# Reshaping a minibinder against a Parafrankia monooxygenase

A proline in a surface loop is the landmark of this site, its ring lying near an alanine-rich helix, two aspartates and a tyrosine. The target is an antibiotic biosynthesis monooxygenase from Parafrankia sp. EUN1f, or possibly one domain of it. Every structure and outcome here was computed, and none was tested at the bench.

Target sequence: MSSVIIVHYKVKPGFEEHVAHSLARMVEPTRAEPGNLAYNVCRSPQDPAVFAIYEEYVDAAAVTAHASSDYFEHWLKNETLPYLEERRRHDLVAL

Starting minibinder, 94 residues: SNKNYSEEDKKKTLEFLKEFLPLIKELIKKVKSPLVRRILEIYYLGFKRRANNVSIVIHNARELIKILKKLAPEHAEIIDKMEKAFNKLMKALQ

Here is the predicted structure of the unmutated complex.
């Protein structure tokens, strides 16, 4: 069964466009991963600080490969996470 | 990135894969971690599926080498051979 990750972010006031840029930089390299099946970065039309990401991978090893990448460390860990007010993650399997 | 590559660049990339893929197969046999072995298998199949896309091959080769340095540093000798093959490709594509 494929691994699904759904994340919700609330960005700190003043950093909304910084995080939007950083998350946009994740899309192409993540979708190029042989184990990635989907990577959709979404932003609320009502609240510019609210983002969601839908991710799908062939299995848990593919998730680990994604999390071990340099672009994950740079754009997600260093340029996104420090600017979040709230973060929630759901680790799921596709039925 | 979306760089356009020539037919000559595609040939150079295929020659690279003739060197790189056997090194991945060697690691698959040697690694003790089922997690690392599965990552290697995913990447091996990915390289075979996308062998004609130079940008994808470059991206995935660079990232696989970095992943292996983090997750399988005990196999540095093979990883170094992989990196040398990759650096040779990157020089040839200049």
């Amino acid at each position: 069964m494929s691994s699904v990750i759904i994340v919700h972010y609330k960005v700190k006031p003043g950093f909304e466009e910084h995080v939007a840029h950083s998350l946009a930089r994740m899309v192409e390299p993540t979708r190029a991963e042989p184990g990635n099946l989907a990577y959709n970065v979404c932003r609320s039309p009502q609240d510019p600080a609210v983002f969601a990401i839908y991710e799908e991978y062939v299995d848990a090893a593919a998730v680990t490969a994604h999390a071990s990448s340099d672009y994950f460390e740079h754009w997600l860990k260093n340029e996104t996470l420090p600017y979040l007010e709230e973060r929630r993650r759901h680790d799921l399997v596709a039925l | 990135s979306n760089k356009n590559y020539s037919e000559e660049d595609k040939k150079k990339t295929l020659e690279f894969l003739k060197e790189f893929l056997p090194l991945i197969k060697e690691l698959i046999k040697k690694v003790k971690s089922p997690l690392v072995r599965r990552i290697l298998e995913i990447y091996y199949l990915g390289f075979k599926r996308r062998a004609n896309n130079v940008s994808i091959v470059i991206h995935n080769a660079r990232e696989l080498i970095k992943i292996l340095k983090k997750l399988a540093p005990e196999h540095a000798e093979i990883i170094d051979k992989m990196e040398k093959a990759f650096n040779k490709l990157m020089k040839a594509l200049q």

The binder met the target with its second and third helices. Each mutant was made from the best design so far and compared with it. Mutations always refer to the binder.

1. Gly46Ile put a branched side chain on helix 2, where the glycine had only grazed target Pro34. The mutation was predicted to be strongly deleterious, and the model could not place the binder with confidence. There was probably too little room for isoleucine beside the proline ring.

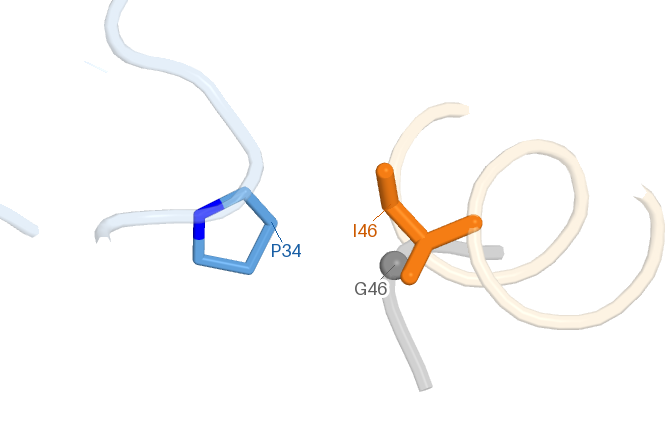
Gly46Ile near target Pro34, with the old residue in gray, the new side chain in orange and the target in blue. In every panel, a dashed line is a polar contact in that particular model; the text goes by what most predictions agree on, which may be fewer bonds.

2. Asn2Glu, Asn60Trp and Glu63Ile came together. Asn2 had no lasting contact, Asn60 brushed target Ala32, Glu33 and Pro34, and Glu63 rested on target Tyr71. The modelled interface deteriorated sharply. Trp60 covered its three neighbors and hydrogen-bonded to the Ala32 backbone, Ile63 stayed on Tyr71, and Glu2 made no contact. However, binder His59 left Ala32, and binder Lys70 lost its bonds to target Ser68 and Asp70. The new side chains may have displaced helix 3, though no one mutation could be blamed.

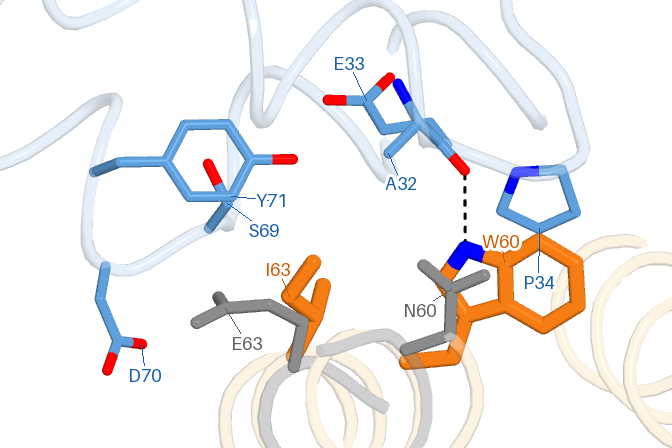
Asn60Trp and Glu63Ile with target Ala32, Glu33, Pro34, Ser69, Asp70 and Tyr71.

3. Leu21Phe, Leu35Val and Asn60Gln changed a residue with no target contact, one lying against target Ala61 and Thr64, and the asparagine skimming the proline loop. This mutant was more likely to bind, by the model, and became the best design so far. Phe21 stayed off the target and Val35 kept the leucine's partners, while Gln60 packed on Pro34 and hydrogen-bonded to the Ala32 backbone. Glutamine's longer reach was a plausible cause, but it was not tested alone.

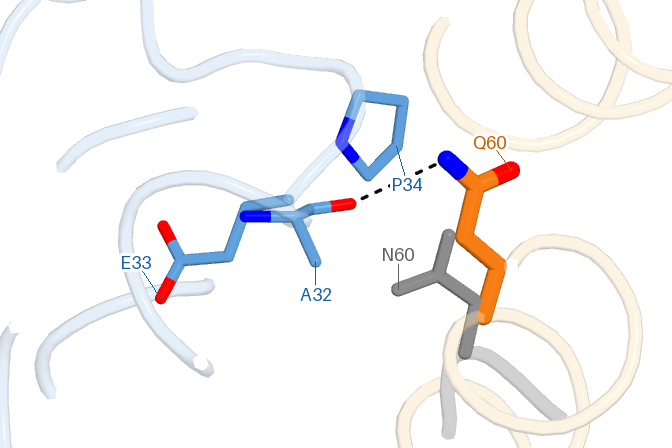
Asn60Gln beside target Ala32, Glu33 and Pro34.

4. Ile39Tyr replaced a helix 2 residue nestled against target Ala61, Thr64 and Ala65. Binding became far less likely in the model, which found no reliable arrangement of the two chains. Such small target residues let a helix approach closely, presumably too closely to accommodate a tyrosine ring.

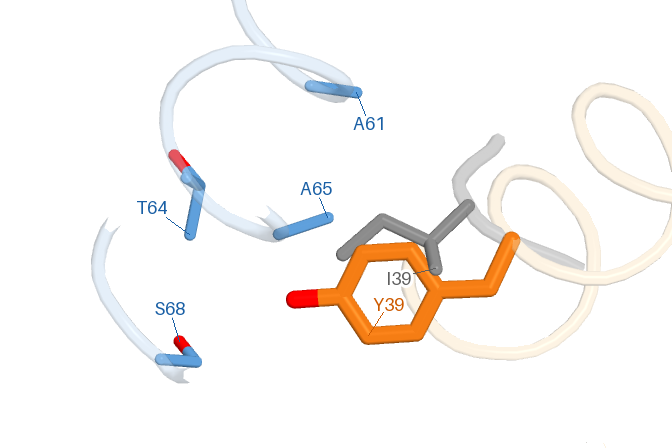
Ile39Tyr with target Ala61, Thr64, Ala65 and Ser68.

5. Glu63Gln exchanged an acid for an amide at the position resting on target Tyr71. The modelled interface improved, and the mutation was carried forward. Gln63 kept that packing and hydrogen-bonded to both the backbone and side chain of target Asp70, although binder Lys70 lost its salt bridge to the aspartate. The amide probably helped by removing a negative charge near Asp70 and supplying a hydrogen-bond donor.

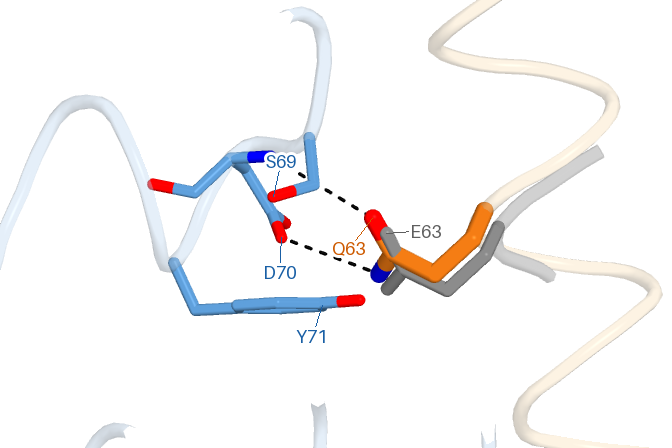
Glu63Gln beside target Ser69, Asp70 and Tyr71.

6. Gly46Ile was tried again on the updated binder, whose glycine still lay just within reach of target Pro34. Once more it was predicted to be highly deleterious, with no dependable docking. The intervening mutations had apparently opened no extra space here.

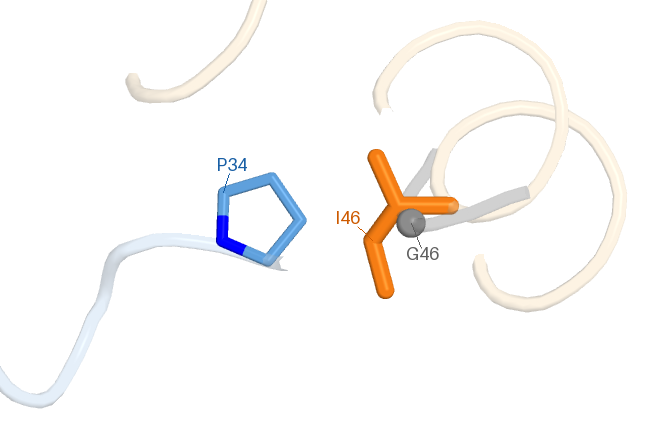
Gly46Ile next to target Pro34.

7. Ile42Leu moved the branch point of a side chain touching target Pro34, Val58 and Ala62. The predicted effect was neutral, so Ile42 stayed. Leucine held Val58 and Ala62 but let go of Pro34, suggesting that this hydrophobic patch allowed some variation in shape.

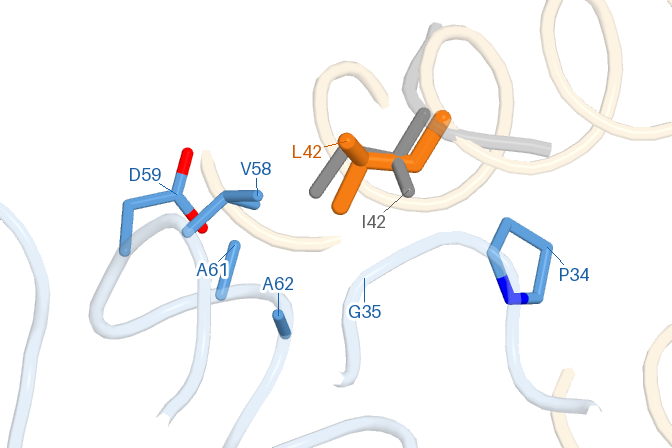
Ile42Leu among target Pro34, Gly35, Val58, Asp59, Ala61 and Ala62.

8. Arg38His, Ile39Met and Arg49Met all fell on helix 2. Arg38 had packed on target Asp59 and Ala61 and formed a salt bridge with Asp59. Ile39 had sat on Ala61, Thor64's helix neighbor Ala65 and Thr64 itself, and Arg49 had hardly reached Pro34. The mutant was much less likely to bind, by the model, and its placement was uncertain. Losing the salt bridge and reshaping the packing beside it could both have contributed.

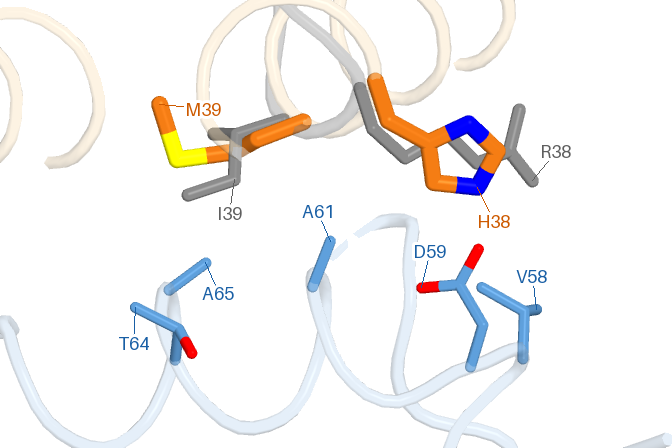
Arg38His and Ile39Met, laid onto the earlier design's pose, with target Val58, Asp59, Ala61, Thr64 and Ala65.

9. Arg38Tyr changed only the arginine that paired with target Asp59 and leaned on Ala61. The modelled interface deteriorated badly. Tyr38 still touched Ala61 but lost Asp59 altogether, which pointed to a need for arginine's charge and reach.

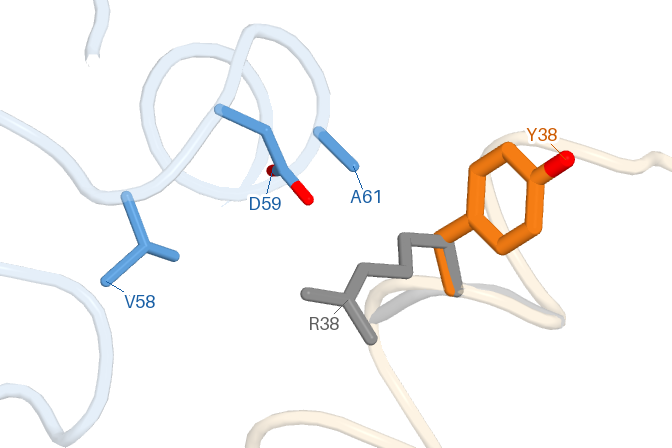
Arg38Tyr near target Val58, Asp59 and Ala61.

10. Gln60Asn, Phe86Tyr and Asn87Leu shortened the residue that bonded to target Ala32 and packed on Pro34, and altered two helix 4 residues with no target contact. The set was predicted to be neutral and was not kept. Asn60 held the backbone hydrogen bond but lost the packing. Elsewhere, binder Arg62 gained a salt bridge to target Asp70 and binder His59 slipped off Ala32. In this setting, either amide seemed able to serve at position 60.

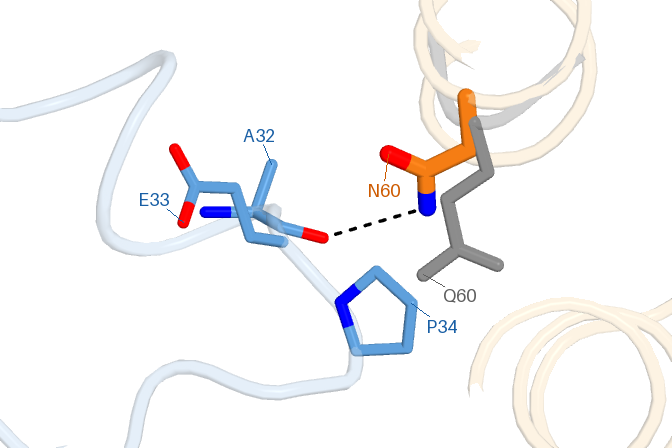
Gln60Asn with target Ala32, Glu33 and Pro34.

11. Lys66Arg replaced a lysine that by now only brushed target Asp70. The modelled interface was essentially unchanged, and the lysine remained. Arg66 packed on Asp70 and formed a salt bridge with it, perhaps to little effect because water competes well with exposed charge pairs.

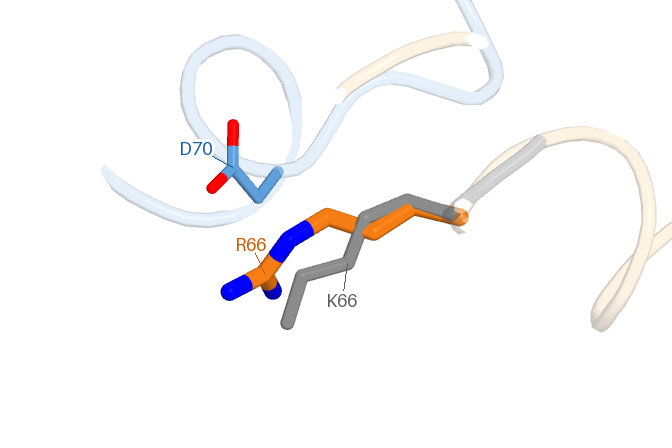
Lys66Arg beside target Asp70.

12. Ser1Trp enlarged the binder's first residue, which had made no lasting contact. By the model, binding was about as likely as before, and the mutation was dropped. Trp1 hydrogen-bonded to target Glu28 and lay across Glu28, Pro29 and Ala32. Contacts from a flexible chain end may have been too loosely held to matter.

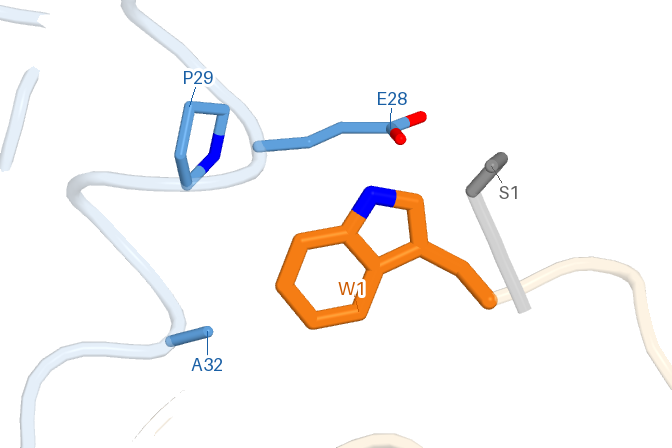
Ser1Trp with target Glu28, Pro29 and Ala32.

13. Lys66Val put a short hydrophobic residue in place of the lysine at the edge of target Asp70. It was predicted to be beneficial, giving a new best design so far. Val66 packed against target Ser69 and Asp70. Since arginine's salt bridge had brought no gain, a compact fit seemed to matter more here than complementary charge.

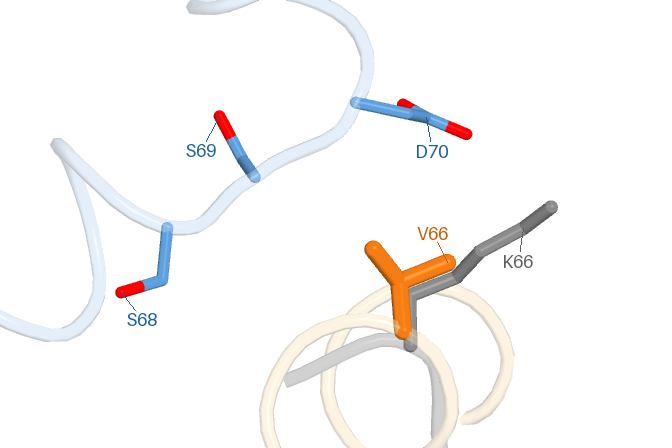
Lys66Val beside target Ser68, Ser69 and Asp70.

14. Tyr43Phe removed the hydroxyl from a ring lying against target Pro34. The prediction was neutral, and Tyr43 was retained. Phenylalanine made the same contact, so the ring, a common partner for proline, probably did the work.

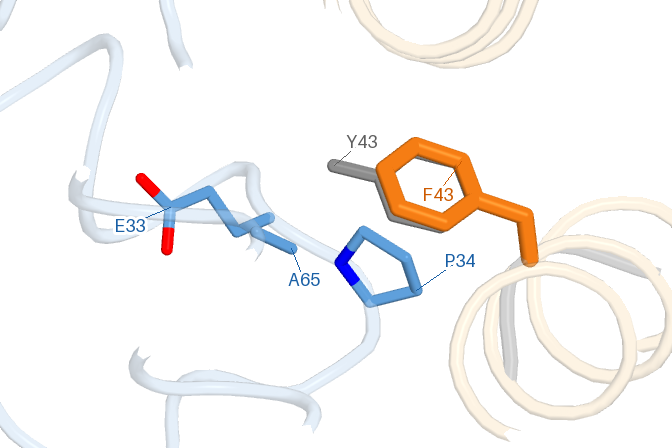
Tyr43Phe with target Glu33, Pro34 and Ala65.

15. Ile42Leu and Tyr43Phe returned alongside Ile67Glu. Ile42 had touched target Pro34, Val58 and Ala62, Tyr43 had touched Pro34, and Ile67 had packed on Ala65 and Ser68. The modelled interface deteriorated severely. Phe43 stayed on Pro34, but Leu42 kept only Val58 and Glu67 had no lasting contact. Binder Gln63 also lost its hydrogen bonds to target Asp70, and binder Lys70 its packing on Ser68. Because the first two mutations were neutral separately, the charge at position 67 was the likeliest cause, although a combined effect remained possible.

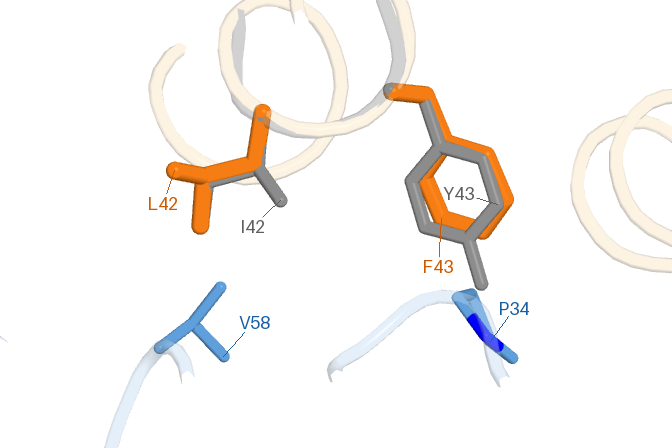
Ile42Leu and Tyr43Phe, with the old binder laid onto the new pose, near target Pro34 and Val58.

16. Val35Ile slightly enlarged a side chain resting on target Ala61 and Thr64. The model found binding neither more nor less likely, so valine stayed. Isoleucine touched the same pair, as leucine had originally, suggesting a position tolerant of branched hydrophobic residues.

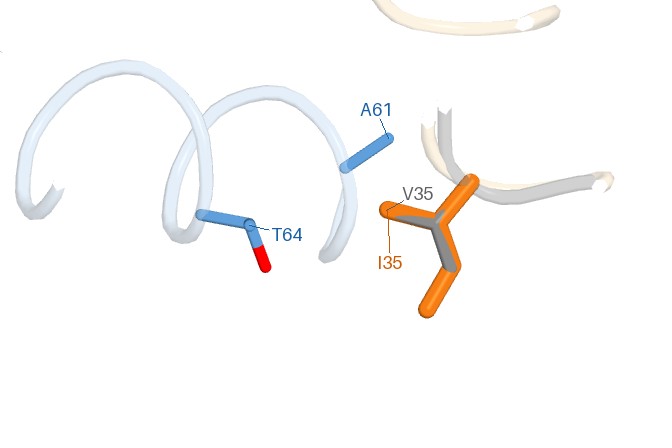
Val35Ile against target Ala61 and Thr64.

17. Tyr43Pro, Ile56Leu and Val66Ile altered the ring on target Pro34, a residue now scarcely touching Ala32, and the valine on Ser69 and Asp70. Together they were predicted to be very deleterious, and no trustworthy complex emerged. Pro43 was the chief suspect, since it removed the aromatic ring and could have distorted helix 2, but its effect was not isolated.

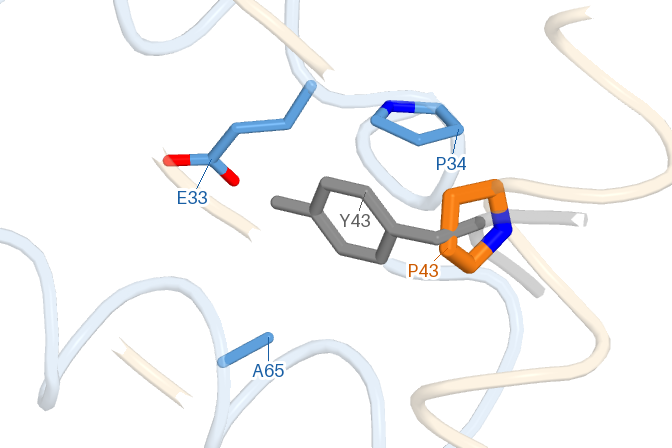
Tyr43Pro with target Glu33, Pro34 and Ala65.

18. Gln60Lys replaced the amide that hydrogen-bonded to the backbone of target Ala32 and packed on Pro34. The model judged this mutant far less likely to bind. Lys60 kept the packing but lost the hydrogen bond, and new contact between binder Leu71 and target Ser68 did not compensate. A neutral amide seemed to suit this loop better than a charged amine. The bond alone was no guarantee, as the Trp60 mutant had made it too.

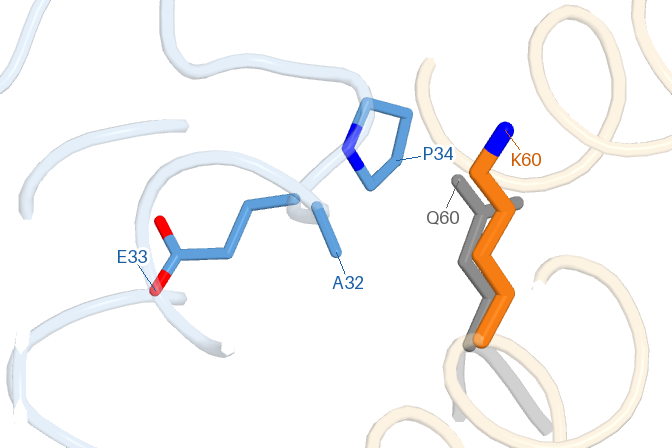
Gln60Lys beside target Ala32, Glu33 and Pro34.

19. Gly46Ser, Gln63Ser and Leu71Trp were combined. Gly46 had grazed target Pro34, Gln63 had bonded to Asp70 and packed on Tyr71, and Leu71 had brushed Thr64 and Ser68. The modelled interface deteriorated, and the mutant was set aside. Ser46 packed on Pro34 and Trp71 hydrogen-bonded to Ser68, but Ser63 lost Asp70 and hardly reached Tyr71. Binder Ile42 left Val58 and Ala62, and binder Lys70 lost its bond to the Ser68 backbone. Shortening position 63 probably hurt, and the two larger residues may have shifted the helices.

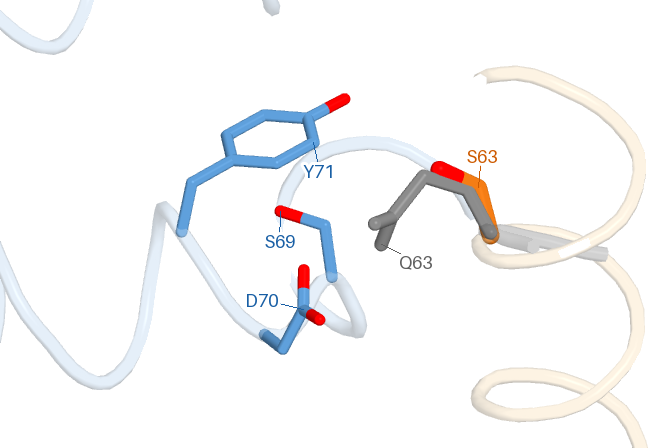
Gln63Ser near target Ser69, Asp70 and Tyr71.

The best design overall was mutant 13, carrying Leu21Phe, Leu35Val, Asn60Gln, Glu63Gln and Lys66Val. Its interface was confidently modelled, and it was predicted to be far more likely to bind than the starting design.

Final sequence: SNKNYSEEDKKKTLEFLKEFFPLIKELIKKVKSPVVRRILEIYYLGFKRRANNVSIVIHQARQLIVILKKLAPEHAEIIDKMEKAFNKLMKALQ

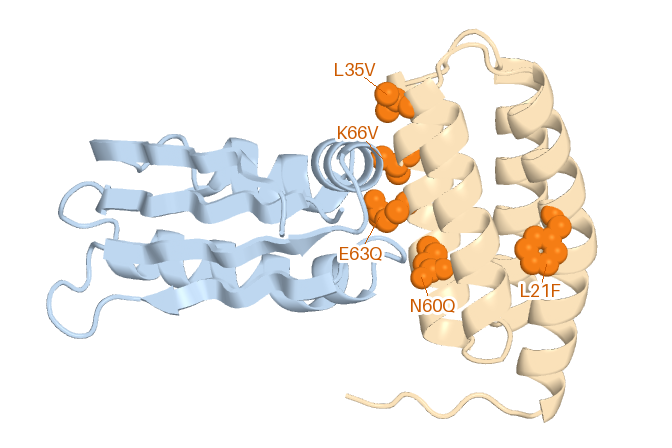
The final complex, with the target in pale blue, the binder in pale orange and the side chains that differ from the start as orange spheres.

On binder helix 2, the predictions favored branched hydrophobic residues at positions 35, 39 and 42, covering target Ala61, Thr64, Ala65, Val58 and Ala62. They also favored Arg38 paired with target Asp59, and an aromatic ring at 43 and glycine at 46 beside Pro34.

On helix 3, they favored a neutral amide at 60 for the target's Ala32 backbone, glutamine at 63 for Asp70 and Tyr71, a compact valine at 66, and isoleucine at 67 against Ala65 and Ser68. Binder His59, on target Pro29, Ala32 and Tyr71, and binder Lys70, on Ser68 and Glu73, completed the interface but were never mutated.

The predictions argued against bulk at 39 or 46, the loss of Arg38 and lysine at 60, and less conclusively against proline at 43 or an acid at 67. Extra contacts from the chain end or from arginine at 66 brought no predicted gain. In the model, this target preferred close-fitting side chains and well-placed amides.